The target is a bacterial MmcQ-like protein, or possibly one domain of it. Its binding site spans several strands and their neighbouring loops, where aromatic and aliphatic side chains lie among many lysines.

Target sequence: MDFQQLRRYCLAKPGAIEDFPFGDDTHVIKVGGKMFALLTEKEQIPHISLKGEPEFSELLRAQYDAVKPGYHLNKRHWNTAEMDGSLPEEEVKGWIDLSYQLVVKGLKKAVRDELLM

Starting design, a helical minibinder of 80 residues: MMSAKEIVEEIARRLDEIDAADDDDDDADDLYEDLGAFVARQGFSREILRAAKASGDEEVEDWLISFAEMNGLEEELEEQ

Co-folded model of the target and the binder:
């Protein structure tokens, strides 16, 4: 997946909004005001940062050289995946889905209910 | 306008707040975002990184390096 494909996949999630709190180079994708994906591009290679349960995030880092701890974020929950061609694209889509679901689960009930309307 | 030293001190205070927060609290990511947004609003610079090195605060220095790497600011990490 290239940068725009990743970006479009994230923004297709219900209630997804793009923001730039850190500057124009990093696309932060939010749901209910909370980050679930961060996208940047380095020398035309996309990088995507995603939230996961700590044990799952650790397992991914052990399995894939292209998966590292999340930059300046909570490294227990956040990984960064380098889209260098070594990662299975259908698994990366699954990781995006899981990050979105985890963030939505943590929203206050009123906010989550608005997403379902 | 905050000086580089004042910016480093504020980063340190916010990192202490993050360290005191419950990692399982769903609001913890807000603290990370707010810190990043604060630094972005100040304007990342080598002056801030040098101030962090001079203070001896390795946590602030490591955080700044990570922020620069993510946000396309790697050139600010190189000495001229």
């Amino acid at each position: 997946m290239d940068f725009q494909q990743l970006r479009r996949y994230c923004l297709a999630k219900p209630g997804a909004i793009e923001d730039f709190p850190f500057g124009d180079d990093t696309h932060v994708i939010k749901v209910g005001g909370k980050m679930f994906a961060l996208l940047t591009e380095k020398e035309q290679i996309p990088h995507i940062s995603l939230k996961g349960e700590p044990e799952f995030s650790e397992l991914l880092r052990a399995q894939y050289d292209a998966v590292k701890p999340g930059y300046h974020l909570n490294k227990r929950h956040w990984n960064t995946a380098e889209m260098d061609g070594s990662l299975p694209e259908e698994e990366v889509k699954g990781w995006i889905d899981l990050s979105y679901q985890l963030v939505v689960k943590g929203l206050k009930k009123a906010v989550r209910d608005e997403l379902l309307m | 306008m905050m000086s580089a030293k004042e910016i480093v001190e504020e980063i340190a205070r916010r990192l202490d707040e993050i360290d005191a927060a419950d990692d399982d609290d769903d609001d913890a990511d807000d603290l990370y975002e707010d810190l990043g947004a604060f630094v972005a609003r100040q304007g990342f610079s080598r002056e801030i990184l040098r101030a962090a090195k001079a203070s001896g605060d390795e946590e602030v220095e490591d955080w700044l390096i990570s922020f620069a790497e993510m946000n396309g600011l790697e050139e600010e990490l190189e000495e001229q």

All structures and binding outcomes described here are computational predictions, and none has been measured.

The starting binder meets the site mainly through helix 2, which faces target F22, K30, K34 and K51, and helix 4, which lies against target Y71 and H72. Every mutation is in the binder, and each candidate is built from and compared with the current lead, the best design so far.

## Candidate 1: A37F

With A37F in helix 2, predicted affinity falls. The alanine only grazes target P21 and F22, while the phenylalanine packs on P21. Elsewhere, binder M70 gains contact with target T40 and binder D26 leaves target G106, so the ring may be accommodated at some cost to the overall fit.

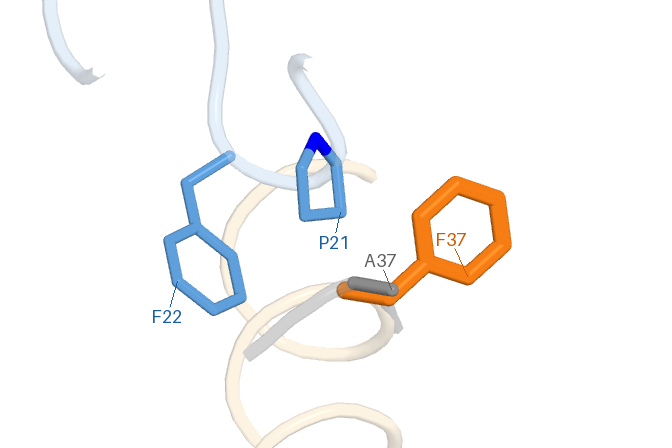
A37F beside target P21 and F22, with the old side chain in gray, the new one in orange and target residues in blue. Each close-up shows one of several predicted models, with close polar atoms joined by dashes; the text follows the consensus of the predictions, so the two can differ.

## Candidate 2: D26H, D29Q, D30Y

Combining D26H, D29Q and D30Y in helix 2 makes the modelled interaction much weaker. In the current lead, D26 rests on target G106, while D29 and D30 form salt bridges with target K51 and K34. The candidate cannot be placed reliably. Losing acids opposite lysines is a plausible cause, though no single mutation can be blamed.

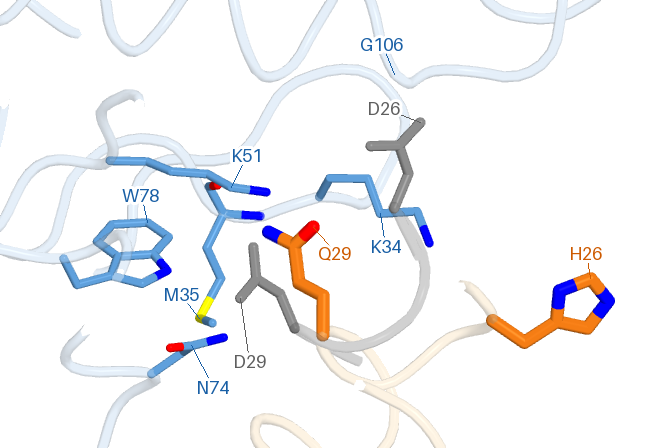
D29Q and D26H, overlaid on the earlier pose, near target K34, K51, W78 and G106.

## Candidate 3: D29N

D29N alone is far inferior by the score. Asparagine keeps the aspartate's hydrogen bond and packing with target W78 but loses the salt bridge to target K51. The bridge from binder D23 to target R76 also disappears. Because the two side chains are nearly the same shape, charge appears to be what matters here.

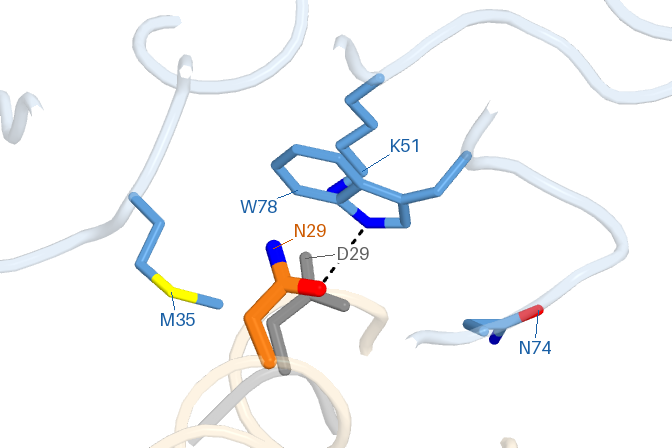
D29N with target M35, K51, N74 and W78.

## Candidate 4: E33D

Predicted affinity falls sharply with E33D in helix 2. The glutamate lies across target P21, F22 and M35 and pairs with target K30, despite the like charge of target D19 nearby. Aspartate yields no dependable pose. It keeps the charge but is one methylene shorter, which suggests that reach is important.

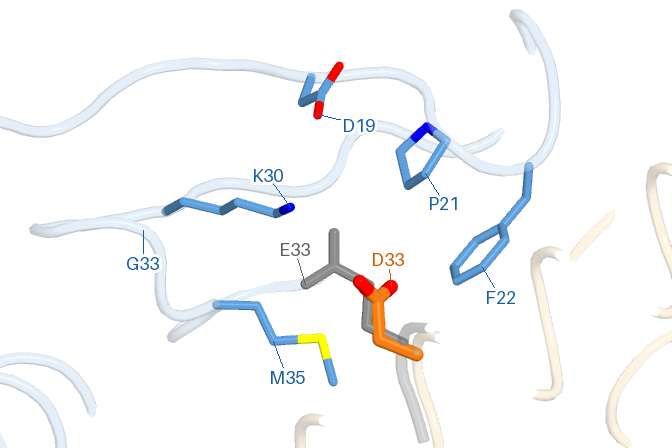
E33D among target D19, P21, F22, K30 and M35.

## Candidate 5: D26A, D30R, G36S

The helix 2 mutations D26A, D30R and G36S greatly weaken the modelled interaction. The original residues touch target G106, pair with target K34 and skim target P21 and F22, respectively. The new binding geometry is uncertain. Arginine may repel K34, but its effect cannot be separated from the others.

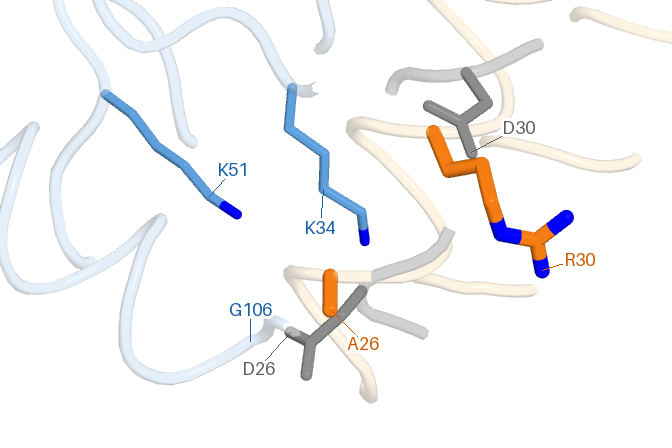
D26A and D30R near target K34, K51 and G106.

## Candidate 6: M70F

M70F in helix 4 is superior by the score and becomes the current lead. Methionine packs against target L38, Y71 and H72. Phenylalanine keeps L38 and Y71, trades H72 for target T26, T40 and T80, and adds a backbone hydrogen bond to T40. Binder N71 also gains a hydrogen bond to target H72. The broad, rigid ring probably fills this partly hydrophobic patch better than a flexible chain.

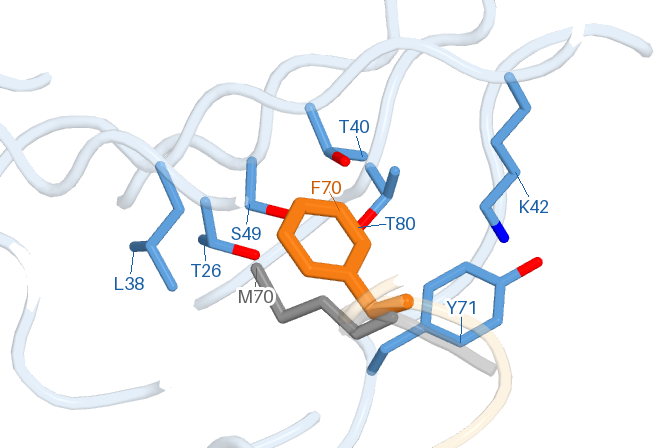
M70F with target T26, L38, T40, Y71 and T80.

## Candidate 7: I11V

I11V leaves predicted affinity about the same and is not carried forward. Neither residue makes a lasting target contact from this position in helix 1, consistent with a methyl group making little difference.

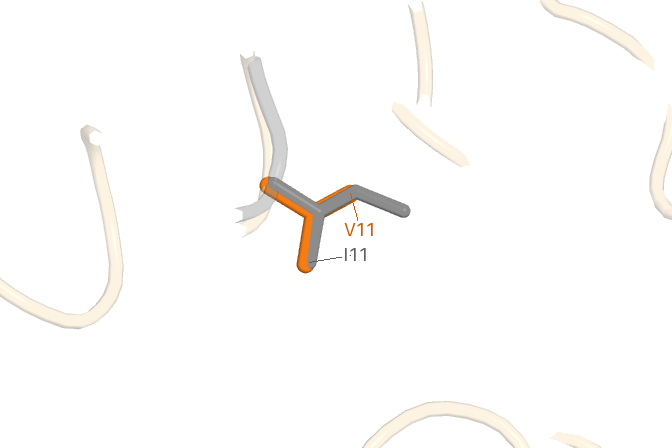
I11V, with no target residue close enough to be drawn.

## Candidate 8: D23K, Y32R, E33D

Together, D23K, Y32R and E33D are far inferior by the score. In the current lead, loop residue D23 pairs with target R76, and Y32 in helix 2 lies against target H72, L73 and N74. No trustworthy pose emerges for the candidate. E33D is very damaging alone in candidate 4, so this result says little about the other two mutations.

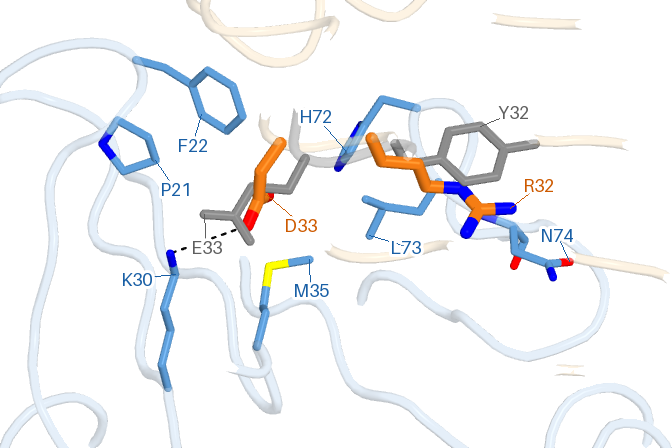
E33D and Y32R near target F22, K30, M35, H72, L73 and N74.

## Candidate 9: D29T

The modelled interaction gets much weaker with D29T. Like asparagine, threonine holds on to target W78 but cannot form the salt bridge with target K51. Binder D24 also loses its bridge to target R76, and helix 4 rearranges its contacts with target Y71 and H72. Both neutral replacements point to a need for negative charge.

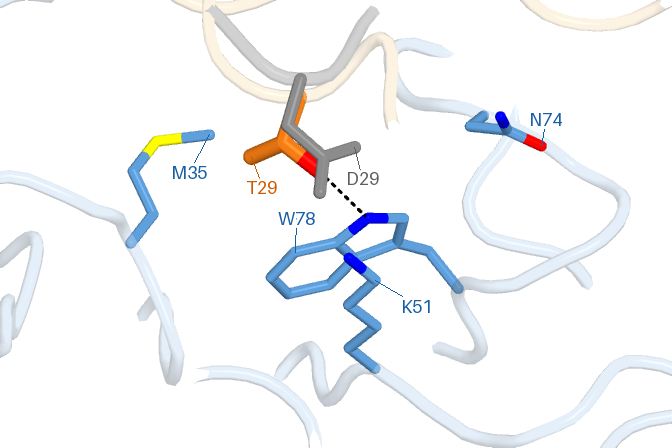
D29T with target M35, K51, N74 and W78.

## Candidate 10: D23A, S66E, G72V

Predicted affinity rises with D23A, S66E and G72V, and all three enter the current lead. In helix 4, E66 keeps the serine's packing and hydrogen bond with target H72, while adding packing on target Y71 and a salt bridge to target K75. In the loops, A23 gives up target R76 for a backbone hydrogen bond to target N74, and V72 touches target D25 where glycine has no steady partner.

Binder D24 also packs against R76, and binder F70 extends to target H47 and S49. The new salt bridge may well contribute, but the gain belongs to the set.

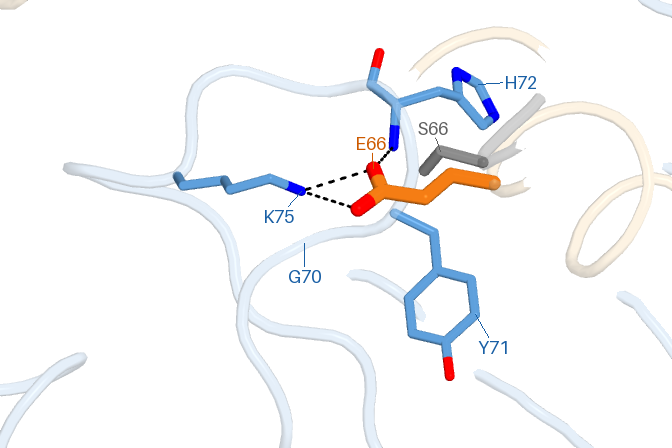
S66E beside target G70, Y71, H72 and K75.

## Candidate 11: D30E, F67N, F70Q

With D30E, F67N and F70Q, predicted affinity falls steeply. The mutations lengthen the acid paired with target K34 and replace two helix 4 rings with polar amides: F67, which sits on target F22 and H72, and F70, which covers the patch around target L38. The candidate has no reliable placement. Lost hydrophobic packing is a likely cause, although D30E may contribute.

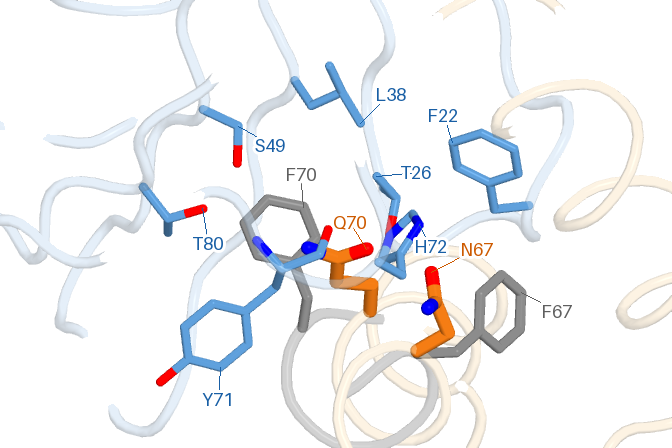
F70Q and F67N, overlaid on the earlier pose, near target F22, L38, Y71 and H72.

## Candidate 12: A23L, E69L, V72T

The candidate carrying A23L, E69L and V72T is far inferior by the score. In the current lead, A23 and E69 make backbone hydrogen bonds to target N74 and K42, E69 also leans on target Y71, and V72 touches target D25. The new pose is unresolved, and the old contacts do not explain so large a loss.

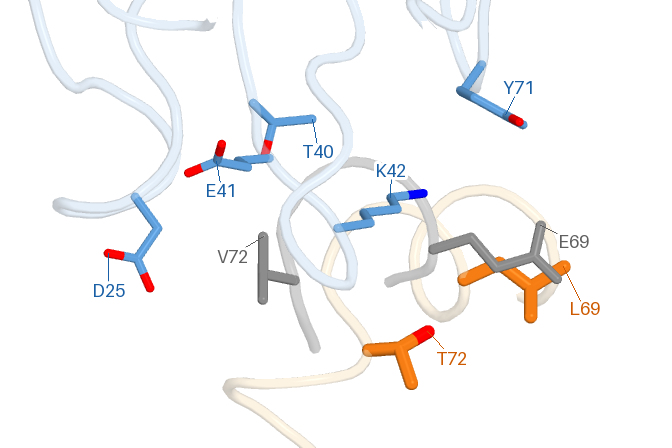
E69L and V72T with target D25, T40, E41, K42 and Y71.

## Candidate 13: D34E

The modelled interaction is essentially unchanged by D34E, and the current lead stands. Although this helix 2 position adjoins binder E33, neither acid engages the target consistently from here.

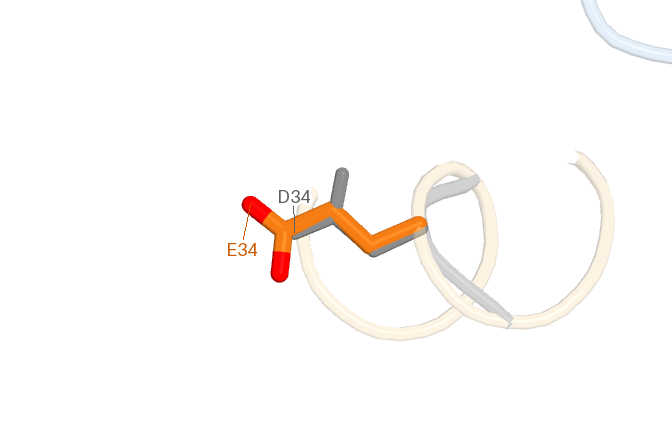
D34E, with no target residue near enough to show.

## Candidate 14: E69R

E69R in helix 4 is about level by the score and is not kept. Arginine preserves both the backbone hydrogen bond to target K42 and the packing on target Y71, though binder E33 loses touch with target P21. Neither preserved contact requires an acid, which may be why reversing the charge is tolerated.

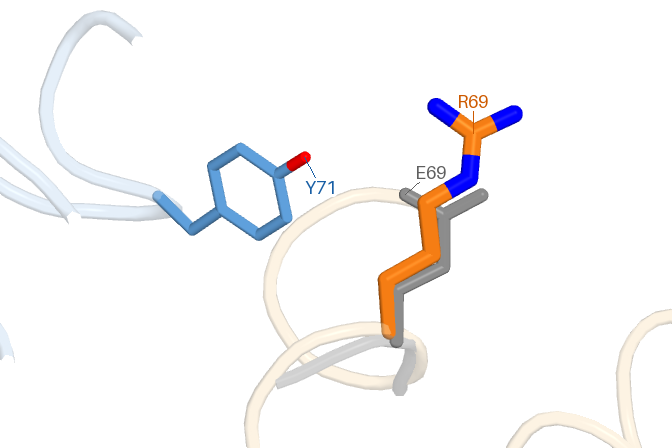
E69R next to target Y71.

## Candidate 15: D24P, D30I, F70V

D24P, D30I and F70V make the modelled interaction far weaker. They remove the loop acid that engages target R76 and H77, the acid paired with target K34, and the ring that spans the patch around target L38. The candidate cannot be positioned with confidence, and any of these losses could be responsible.

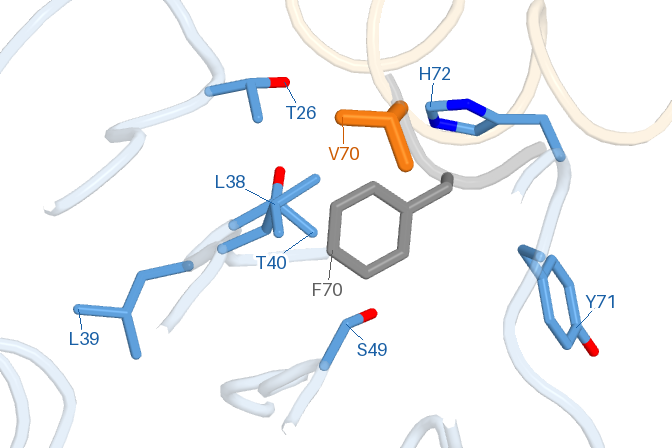
F70V, overlaid on the earlier pose, near target T26, L38, T40, S49 and Y71.

## Candidate 16: E66G

Predicted affinity falls with E66G. Glycine merely brushes target Y71 and H72, giving up the salt bridge to target K75 and the hydrogen bond to the H72 backbone. Binder D24 also loses target R76, and binder E69 loses Y71. This supports a useful role for the glutamate, although glycine may also destabilize helix 4.

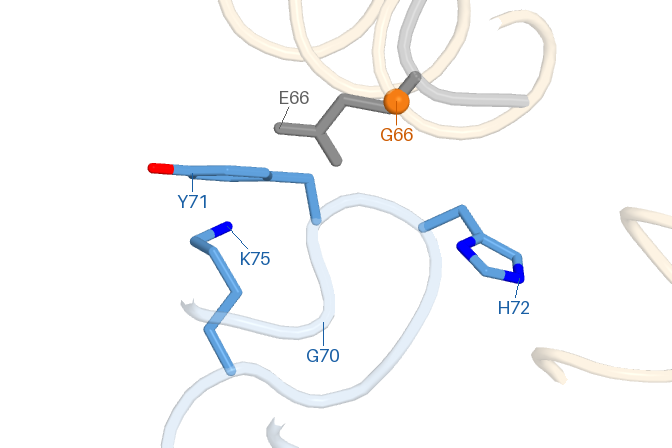
E66G beside target G70, Y71, H72 and K75.

## Candidate 17: G36W

G36W in helix 2 is far inferior by the score. Where glycine lightly touches target P21 and F22, tryptophan presses on target F22, L38 and H72, and the binder shifts. New contacts appear, including a salt bridge from binder D27 to target K51, but binder D24 loses target R76 and binder W63 loses its hydrogen bond to the H72 backbone. The bulky ring seems to gain its contacts by displacing a better arrangement.

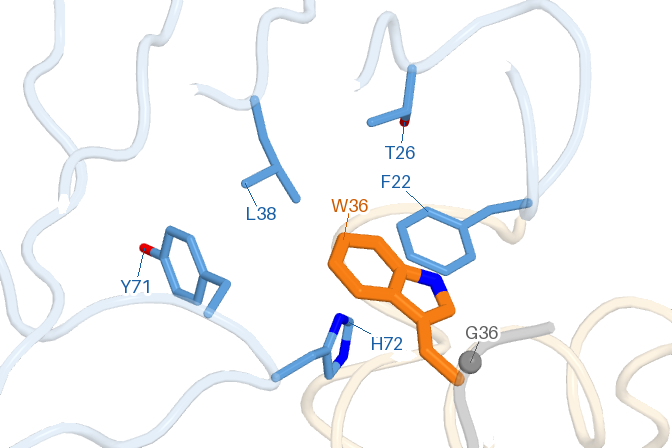
G36W among target F22, T26, L38, Y71 and H72.

## The final design and what the target favors

The best design is candidate 10, which carries D23A, S66E, M70F and G72V. It is far superior to the start by the score, and its interface is predicted with confidence.

Final sequence: MMSAKEIVEEIARRLDEIDAADADDDDADDLYEDLGAFVARQGFSREILRAAKASGDEEVEDWLIEFAEFNVLEEELEEQ

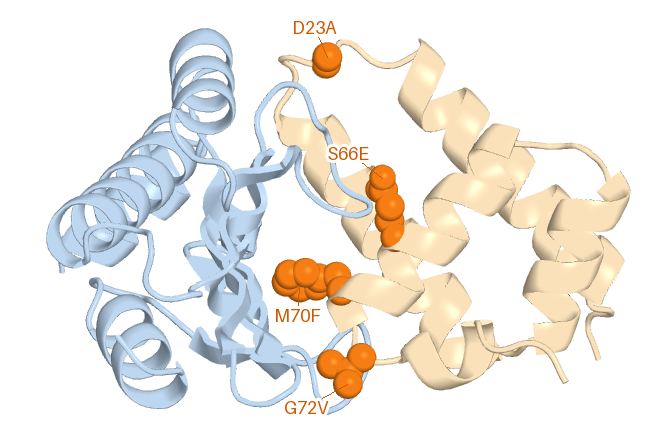
The final complex, with the target in pale blue, the binder in pale orange and side chains that differ from the start as orange spheres.

The predictions favor a binder that combines aromatic packing with acids placed opposite the target's basic residues. Single mutations give the clearest evidence: phenylalanine at binder position 70 for the patch around target L38, T40 and Y71; aspartate at 29 for target K51 and W78; the full length of glutamate at 33 for target K30; and glutamate over glycine at 66, beside target K75.

Binder D24, D30 and E74 supply further salt bridges, while Y32, W63 and F67 gather around target H72. These are reasonable to keep, although none is tested alone. Binder positions 11 and 34 accept conservative changes, and 69 accepts arginine, without predicted gain.

The predictions argue against neutralizing binder D29, shortening E33 or placing large rings at 36 and 37. Added bulk appears to help only where the target has room for it without disturbing the surrounding contacts.